Q: How can a binder grip a surface that mixes exposed aromatic rings, acidic side chains and bare backbone?

A: It needs to cover the rings while giving partners to any polar groups it buries. That is the problem on this MD-2-related lipid-recognition domain-containing protein from sand flies (Phlebotominae). Every structure and binding effect here is a prediction from modelled interfaces, not a measurement.

Q: The target sequence is: MFRYILVGLLAAGISADLMDGITPCPNNVPLPLDVYVYGCDSLPCWVHNGDIVYFEMDFRVERFTQTLKPGVSLILGPLQIPFEIPPEDQDACGGLIGIVRCPLYQDDIARYGLGMKVEAPVSGVTVNLEFWLEDDWGQRVVCYRREQRIDQPRAIGEK

The starting helical minibinder, where all swaps are made, is: NQARFDALFAAFERENRRFRRSPAEARRSGSAGRNRASRKRKGKPLAEFFYATKRRDIDELRKLADEIAREDPSMAGFARDLRAIL

Structure prediction before any mutation:
Amino acid sequence: MFRYILVGLLAAGISADLMDGITPCPNNVPLPLDVYVYGCDSLPCWVHNGDIVYFEMDFRVERFTQTLKPGVSLILGPLQIPFEIPPEDQDACGGLIGIVRCPLYQDDIARYGLGMKVEAPVSGVTVNLEFWLEDDWGQRVVCYRREQRIDQPRAIGEK
Amino acid sequence: NQARFDALFAAFERENRRFRRSPAEARRSGSAGRNRASRKRKGKPLAEFFYATKRRDIDELRKLADEIAREDPSMAGFARDLRAIL
């Protein structure tokens, strides 16, 4: 009894791995091997409205892949709203980090990075963010969901 | 211009490697991304840097380099690299 309480308190000081809160998308789309959200050590990640959320993910492709296109949806209850990706980010091959570049070959492992400016009409909400990459055939090669908390905008002068 | 942005991205990759190993190295070692305190401190400036680089926003990149140099001694080398490129 007392040992379990002490372990629980110590474990409460150690955040769960971010991957523990990553959930799959429908239709058995492969999960990323790892997801890293800058400034976040446990889910839900917290950002202020107006901030940039930056994440990286490691993913494996199952087949030859010439191009990649990103997709983002915000899920709130039964509602799923597509998030518009700016033109600068539409070619996800341009977001690959390290030496692995498009085209990708079967079983390649790549690292993808994306920064998204948070622009929500309300603050104090937690949404479920769905992110995926589509290949040159329109098939989703990787997809995941995670919780994102959006707090009020930063005060003037606050960093 | 493209050479400048290639250099900026390379600087980002060097700073990122201090805290995250490549996917292949991470698979071998199993310890990538575990420095939580450093990640918190770097999250906002690196996110803003990546965003500005993708938009080729030189003025914002110069501002970020100056802010990083003033506010985070642990990233002083990164700030110097950015200033040399910009």
């Amino acid at each position: 009894m007392f040992r379990y309480i002490l372990v629980g308190l110590l474990a409460a000081g150690i955040s769960a791995d971010l991957m523990d809160g990553i959930t799959p998308c429908p239709n058995n789309v492969p999960l990323p091997l790892d997801v890293y959200v800058y400034g976040c050590d446990s889910l839900p990640c917290w950002v202020h409205n107006g901030d940039i959320v930056y994440f990286e993910m490691d993913f494996r492709v199952e087949r030859f892949t010439q191009t990649l296109k990103p997709g983002v949806s915000l899920i709130l209850g039964p509602l799923q709203i597509p998030f518009e990706i700016p033109p600068e980010d539409q070619d996800a091959c341009g977001g690959l980090i390290g030496i692995v570049r498009c085209p990708l070959y079967q079983d390649d492992i790549a690292r993808y990075g994306l920064g998204m400016k948070v622009e929500a009409p309300v603050s104090g909400v937690t949404v479920n963010l769905e992110f995926w990459l589509e290949d040159d055939w329109g098939q989703r090669v990787v997809c995941y969901r995670r919780e994102q908390r959006i707090d009020q905008p930063r005060a003037i002068g606050e960093k | 211009n493209q050479a400048r942005f290639d250099a900026l991205f390379a600087a980002f990759e060097r700073e990122n490697r201090r805290f995250r190993r490549s996917p292949a190295e991470a698979r071998r070692s199993g310890s990538a991304g575990r420095n939580r305190a450093s990640r918190k401190r770097k999250g906002k400036p690196l996110a803003e840097f990546f965003y500005a680089t993708k938009r080729r926003d030189i003025d914002e990149l110069r501002k970020l380099a100056d802010e990083i140099a003033r506010e985070d001694p642990s990233m002083a080398g990164f700030a110097r690299d950015l200033r040399a490129i910009l």

What happens with tryptophan in place of Phe50, which lies against the target's Tyr54, Gly113 and Leu114?

A: The mutant scores above the start and becomes the best design so far. Trp50 covers the target's Tyr54, Leu114 and Gly115. A broader ring probably suits strands left open by glycines.

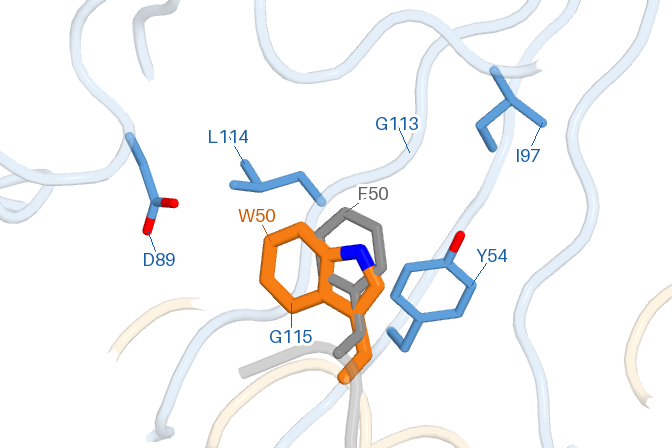
Tryptophan in place of Phe50 near target Tyr54, Leu114 and Gly115, with the old side chain gray, the new orange and target residues blue. These views use one predicted model apiece and draw its polar contacts as dashes; only those that persist from model to model count as bonds in the text.

Q: Asn16 hydrogen-bonds to the target's Tyr38 and Glu56, while Tyr51 rests on its Ile52 and Lys117. What about phenylalanine in place of Asn16 and glutamate in place of Tyr51?

A: Binding is far less likely, by the model, and no reliable pose emerges. Lost hydrogen bonds or lost aromatic packing could be responsible.

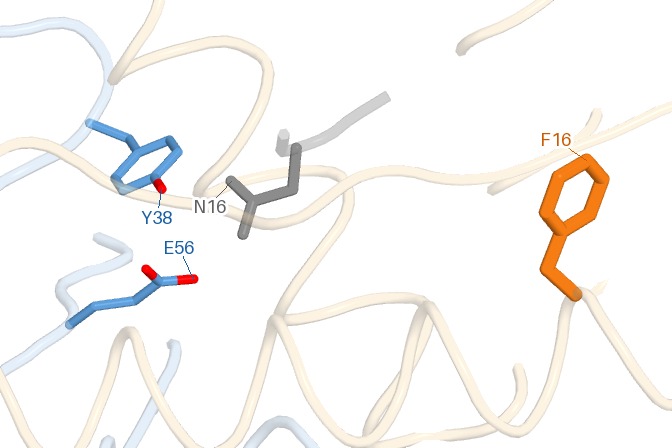
Phenylalanine in place of Asn16, overlaid on the earlier pose near target Tyr38 and Glu56.

Q: And arginine in place of both Ala32 and Asn35, neither in steady contact with the target?

A: It scores level with the best design so far, which stays. Neither arginine finds a lasting partner.

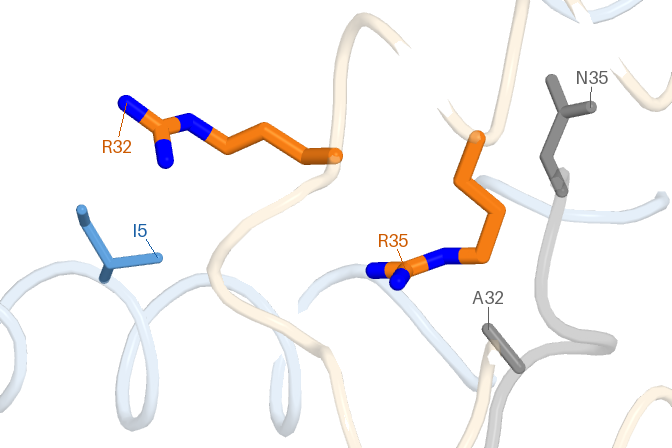
Arginine in place of Ala32 and Asn35 near target Ile5, with the old binder overlaid on the new pose.

Q: Phe19 leans on the target's Tyr38, and Arg55 pairs with its Asp89. What of leucine in place of Phe19 and alanine in place of Arg55?

A: This scores far below the best design so far, with no dependable pose. An aromatic contact and a salt bridge disappear together, so either may matter.

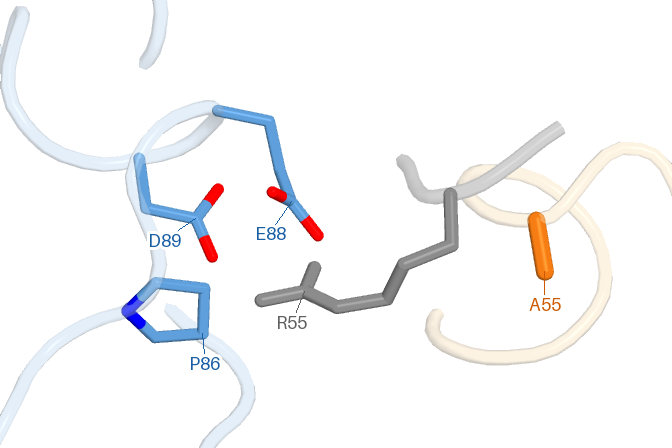
Alanine in place of Arg55 near target Pro86, Glu88 and Asp89.

Q: What about glycine in place of Arg34, which has no stable target contact?

A: The prediction hardly moves, and the swap is left behind. Glycine makes no steady contact either.

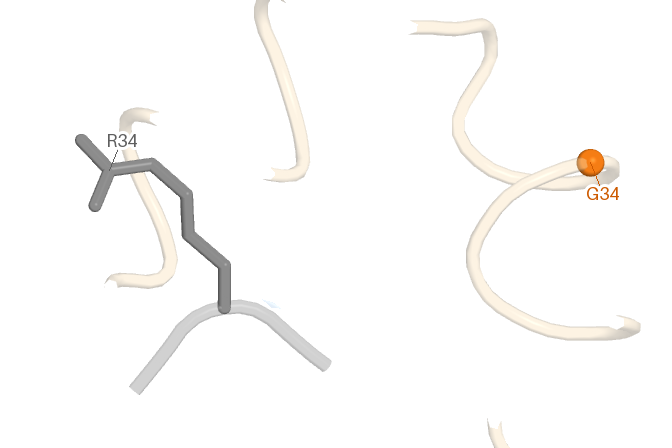
Glycine in place of Arg34, with the old binder overlaid on the new pose and no target residue nearby.

Q: What does arginine in place of Asn16 do, given those hydrogen bonds to the target's Tyr38 and Glu56?

A: The mutant is more likely to bind, by the model, and is kept. Arg16 lies against both residues and forms a salt bridge with Glu56, which apparently outweighs repulsion from the target's nearby Arg111.

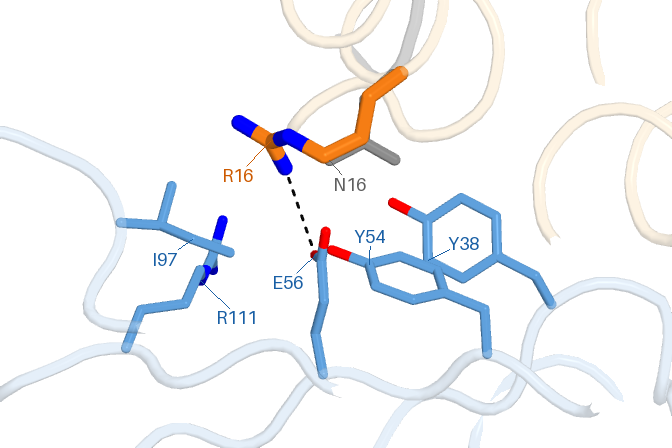
Arginine in place of Asn16 near target Tyr38, Glu56 and Arg111.

Q: Gly43 grazes the target's Tyr38 and Gly39, and Ala47 sits on its Ile52 and Tyr54. How do glutamate in place of Gly43 and serine in place of Ala47 fare?

A: Together they score above the best design so far, and both carry forward. Glu43 contacts the target's Tyr36 and Tyr38, hydrogen-bonding to Tyr36 and the Gly39 backbone. Ser47 makes only glancing contact. Filling the gap beside the tyrosines plausibly helps, though neither swap is tested alone.

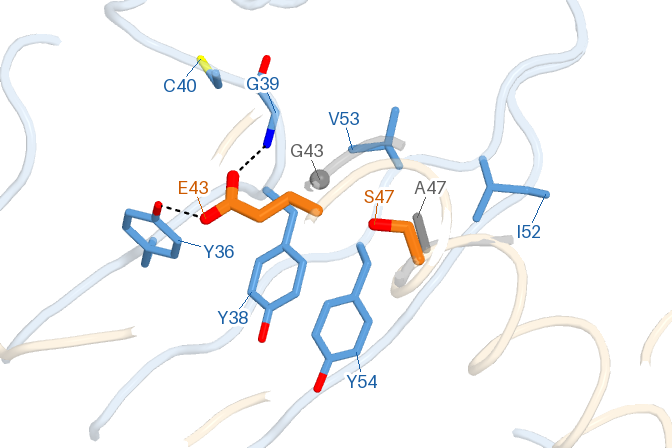
Glutamate in place of Gly43 and serine in place of Ala47 near target Tyr36, Tyr38, Gly39 and Tyr54.

Q: Glu48 brushes the target's Ile52, and Glu67 pairs with its Lys159. What about valine in place of Glu48 and lysine in place of Glu67?

A: By the model, binding becomes much less likely, and the pose is uncertain. Lys67 might repel the target's lysine, or valine might weaken the binder's helix.

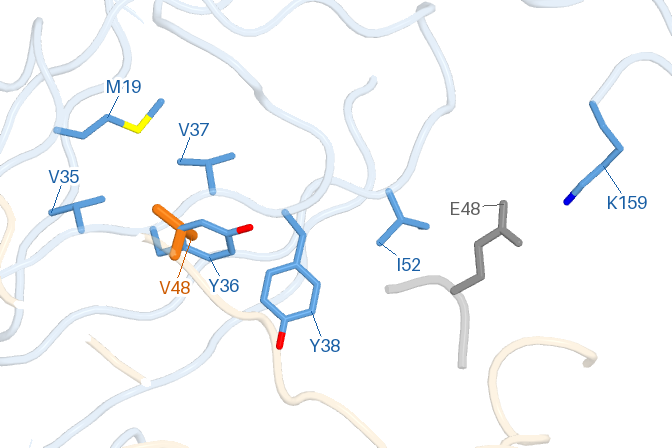
Valine in place of Glu48, overlaid on the earlier pose near target Tyr38 and Ile52.

Q: What about lysine in place of Phe9, aspartate in place of Arg17 and arginine in place of Lys54? Only Lys54 has a steady contact, a hydrogen bond to the target's Glu88 backbone.

A: The mutant scores far below the best design so far and has no trustworthy pose. The contacts do not reveal which swap is responsible.

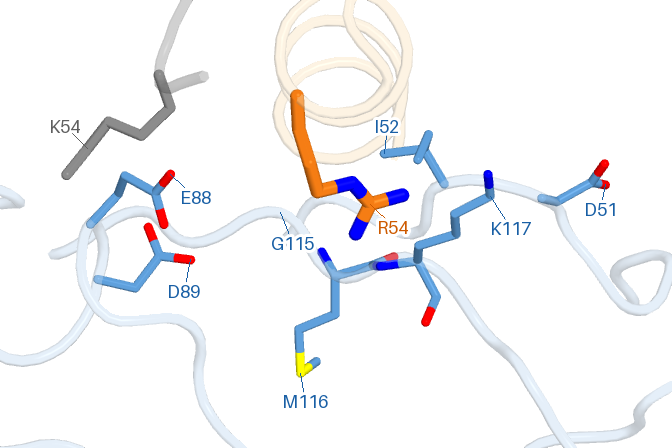
Arginine in place of Lys54, overlaid on the earlier pose near target Glu88 and Asp89.

Q: And leucine in place of Pro23, which just skims the target's Asp17 and Asp34?

A: It is much less likely to bind, by the model, with no settled pose. Such faint contacts do not explain the drop.

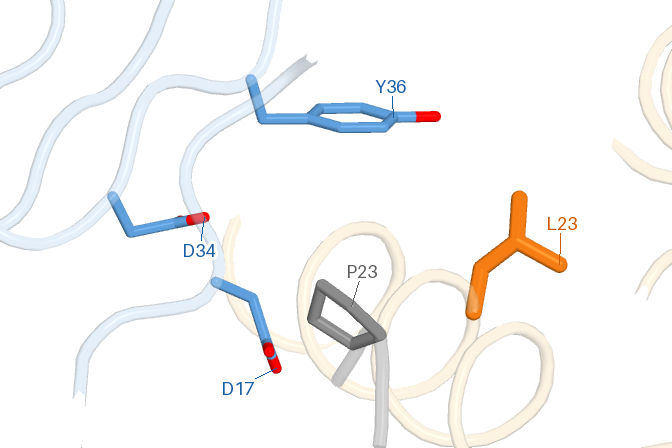
Leucine in place of Pro23, overlaid on the earlier pose near target Asp17, Asp34 and Tyr36.

Q: Lys40 and Arg55 form salt bridges with the target's Asp41 and Asp89, respectively. What of glutamate in place of Lys40 and glutamine in place of Arg55?

A: The pair scores far below the best design so far, leaving the pose unresolved. Both swaps remove positive charge facing acids, a likely cause.

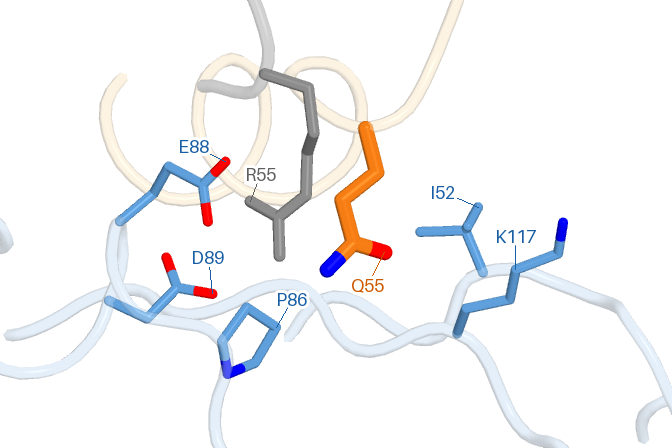
Glutamine in place of Arg55, overlaid on the earlier pose near target Glu88 and Asp89.

Q: How about arginine in place of Ser31, which has no regular target partner?

A: Binding is about as likely as before, by the model, so serine stays. The arginine finds no partner either.

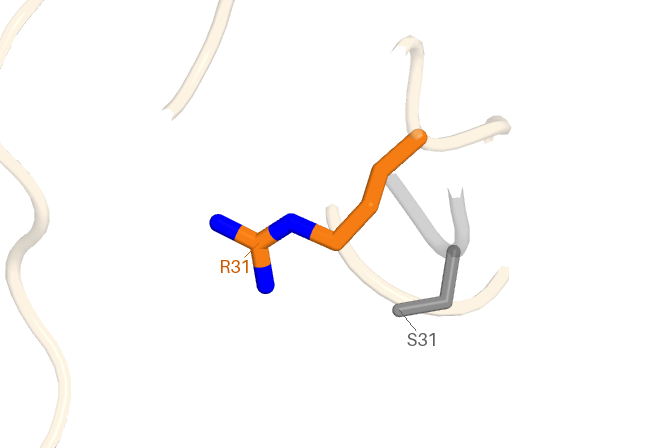
Arginine in place of Ser31, with no target residue close enough to draw.

Q: Phe9, Ser22 and Thr53 all lack steady target contacts. What happens with lysine in place of Phe9, glutamate in place of Ser22 and tyrosine in place of Thr53?

A: This scores above the best design so far, and all three are kept. Lys9 hydrogen-bonds to the target's Leu96 backbone, and the binder's Glu13 gains a bond to the target's Gly98 backbone. Glu22 and Tyr53 stay unengaged. Anchoring that loop may help, but Lys9 also appeared in a low-scoring mutant, so the credit is uncertain.

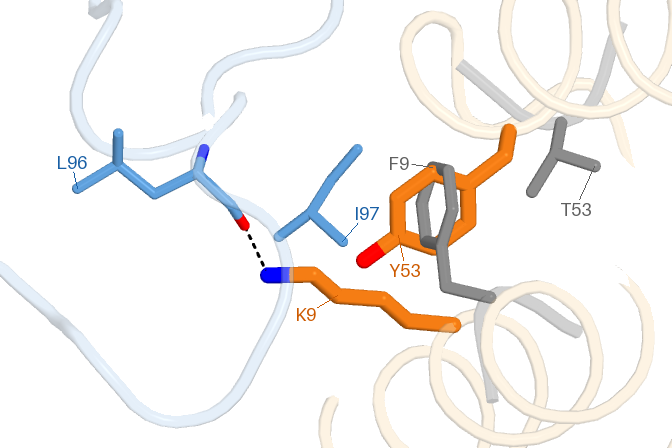
Lysine in place of Phe9 and tyrosine in place of Thr53, with target Leu96 and Ile97.

Q: Ser47 now rests on the target's Tyr54, while Lys54 only grazes its Glu88, Asp89, Asp91, Gly94 and Gly95. What about glycine in place of Ser47 and arginine in place of Lys54?

A: The mutant roughly ties with the best design so far, and neither swap is kept. Arg54 pairs with the target's Asp89 and hydrogen-bonds to its backbone at Glu88, Asp91 and Gly94. Gly47 has little contact, perhaps cancelling that gain.

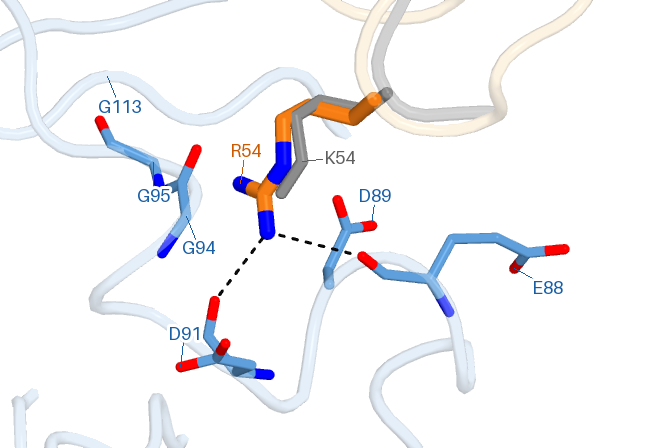
Arginine in place of Lys54 near target Glu88, Asp89, Asp91 and Gly94.

Q: And leucine in place of Pro23, now without steady contact, plus arginine in place of that lightly touching Lys54?

A: By the model, this is more likely to bind, and it becomes the best design so far. Leu23 meets the target's Tyr36, and Arg54 makes the same salt bridge and backbone bonds. Arginine's branched tip suits clustered oxygens, but neither swap earns sole credit. Leu23 alone scored far lower in an earlier design, so context seems to matter.

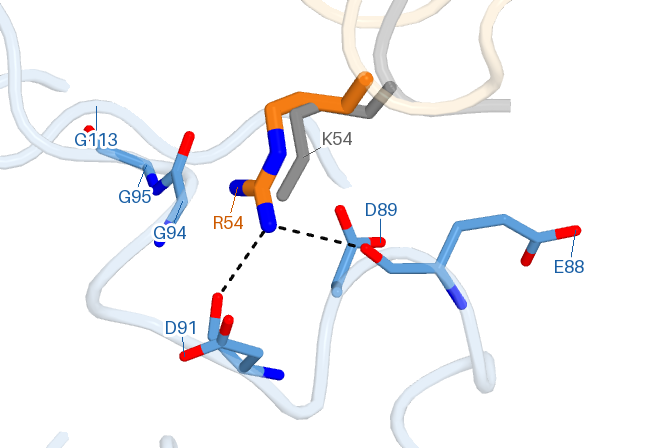
Arginine in place of Lys54 beside target Glu88, Asp89, Asp91, Gly94 and Gly95.

Q: Lys40 now just brushes the target's Gly39. Trp50 covers its Tyr54, Gly95, Ile97 and Gly113, hydrogen-bonding to the Gly113 backbone. What about tyrosine in place of Lys40 and leucine in place of Trp50?

A: It scores far below the best design so far. Tyr40 hydrogen-bonds to the target's Arg154, but Leu50 retains only the contact with target Tyr54. Losing the broad ring and its hydrogen bond is the likelier cause.

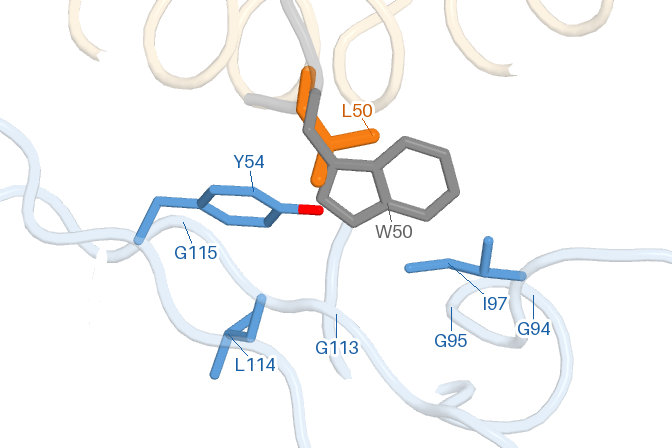
Leucine in place of Trp50 near target Tyr54, Gly95, Ile97 and Gly113.

Q: Which design is best overall?

A: The one that gained Leu23 and Arg54, having inherited Lys9, Arg16, Glu22, Glu43, Ser47, Trp50 and Tyr53. It scores far above the start, with a confidently modelled interface.

Its sequence is: NQARFDALKAAFERERRRFRRELAEARRSGSAGRNRASRKRKEKPLSEFWYAYRRRDIDELRKLADEIAREDPSMAGFARDLRAIL

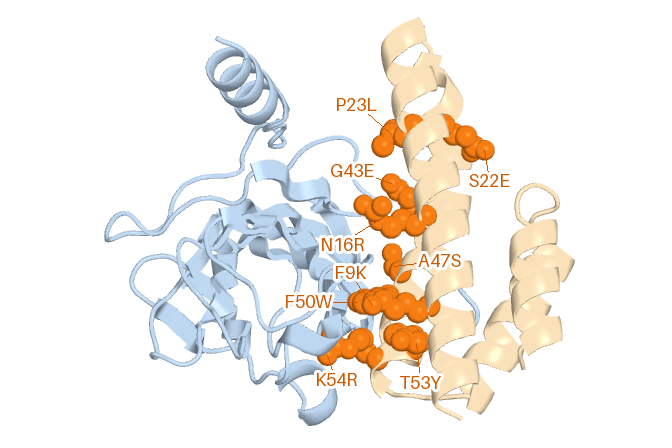
The final complex, with the target pale blue, the binder pale orange and changed side chains as orange spheres.

Q: What does this target want from a binder?

A: The predictions most clearly favor tryptophan at binder position 50, over the target's Tyr54 and neighbouring glycines, and arginine at 16, facing its Glu56.

With less direct evidence, they favor binder Glu43, Phe19 and Leu23 around the target's Tyr36 and Tyr38, and binder Tyr51 on its Ile52. Positive side chains meet the acids: binder Arg20 at target Asp34 and Glu56, and binder Arg54 and Arg55 at target Asp89. The binder's Lys9 reaches loop backbone.

The predictions argue against shrinking the binder's aromatic contacts or removing the charges of its Arg55 and Glu67, although those swaps all came in pairs. Adding arginine at binder positions 31, 32 and 35, outside the interface, brings no predicted benefit.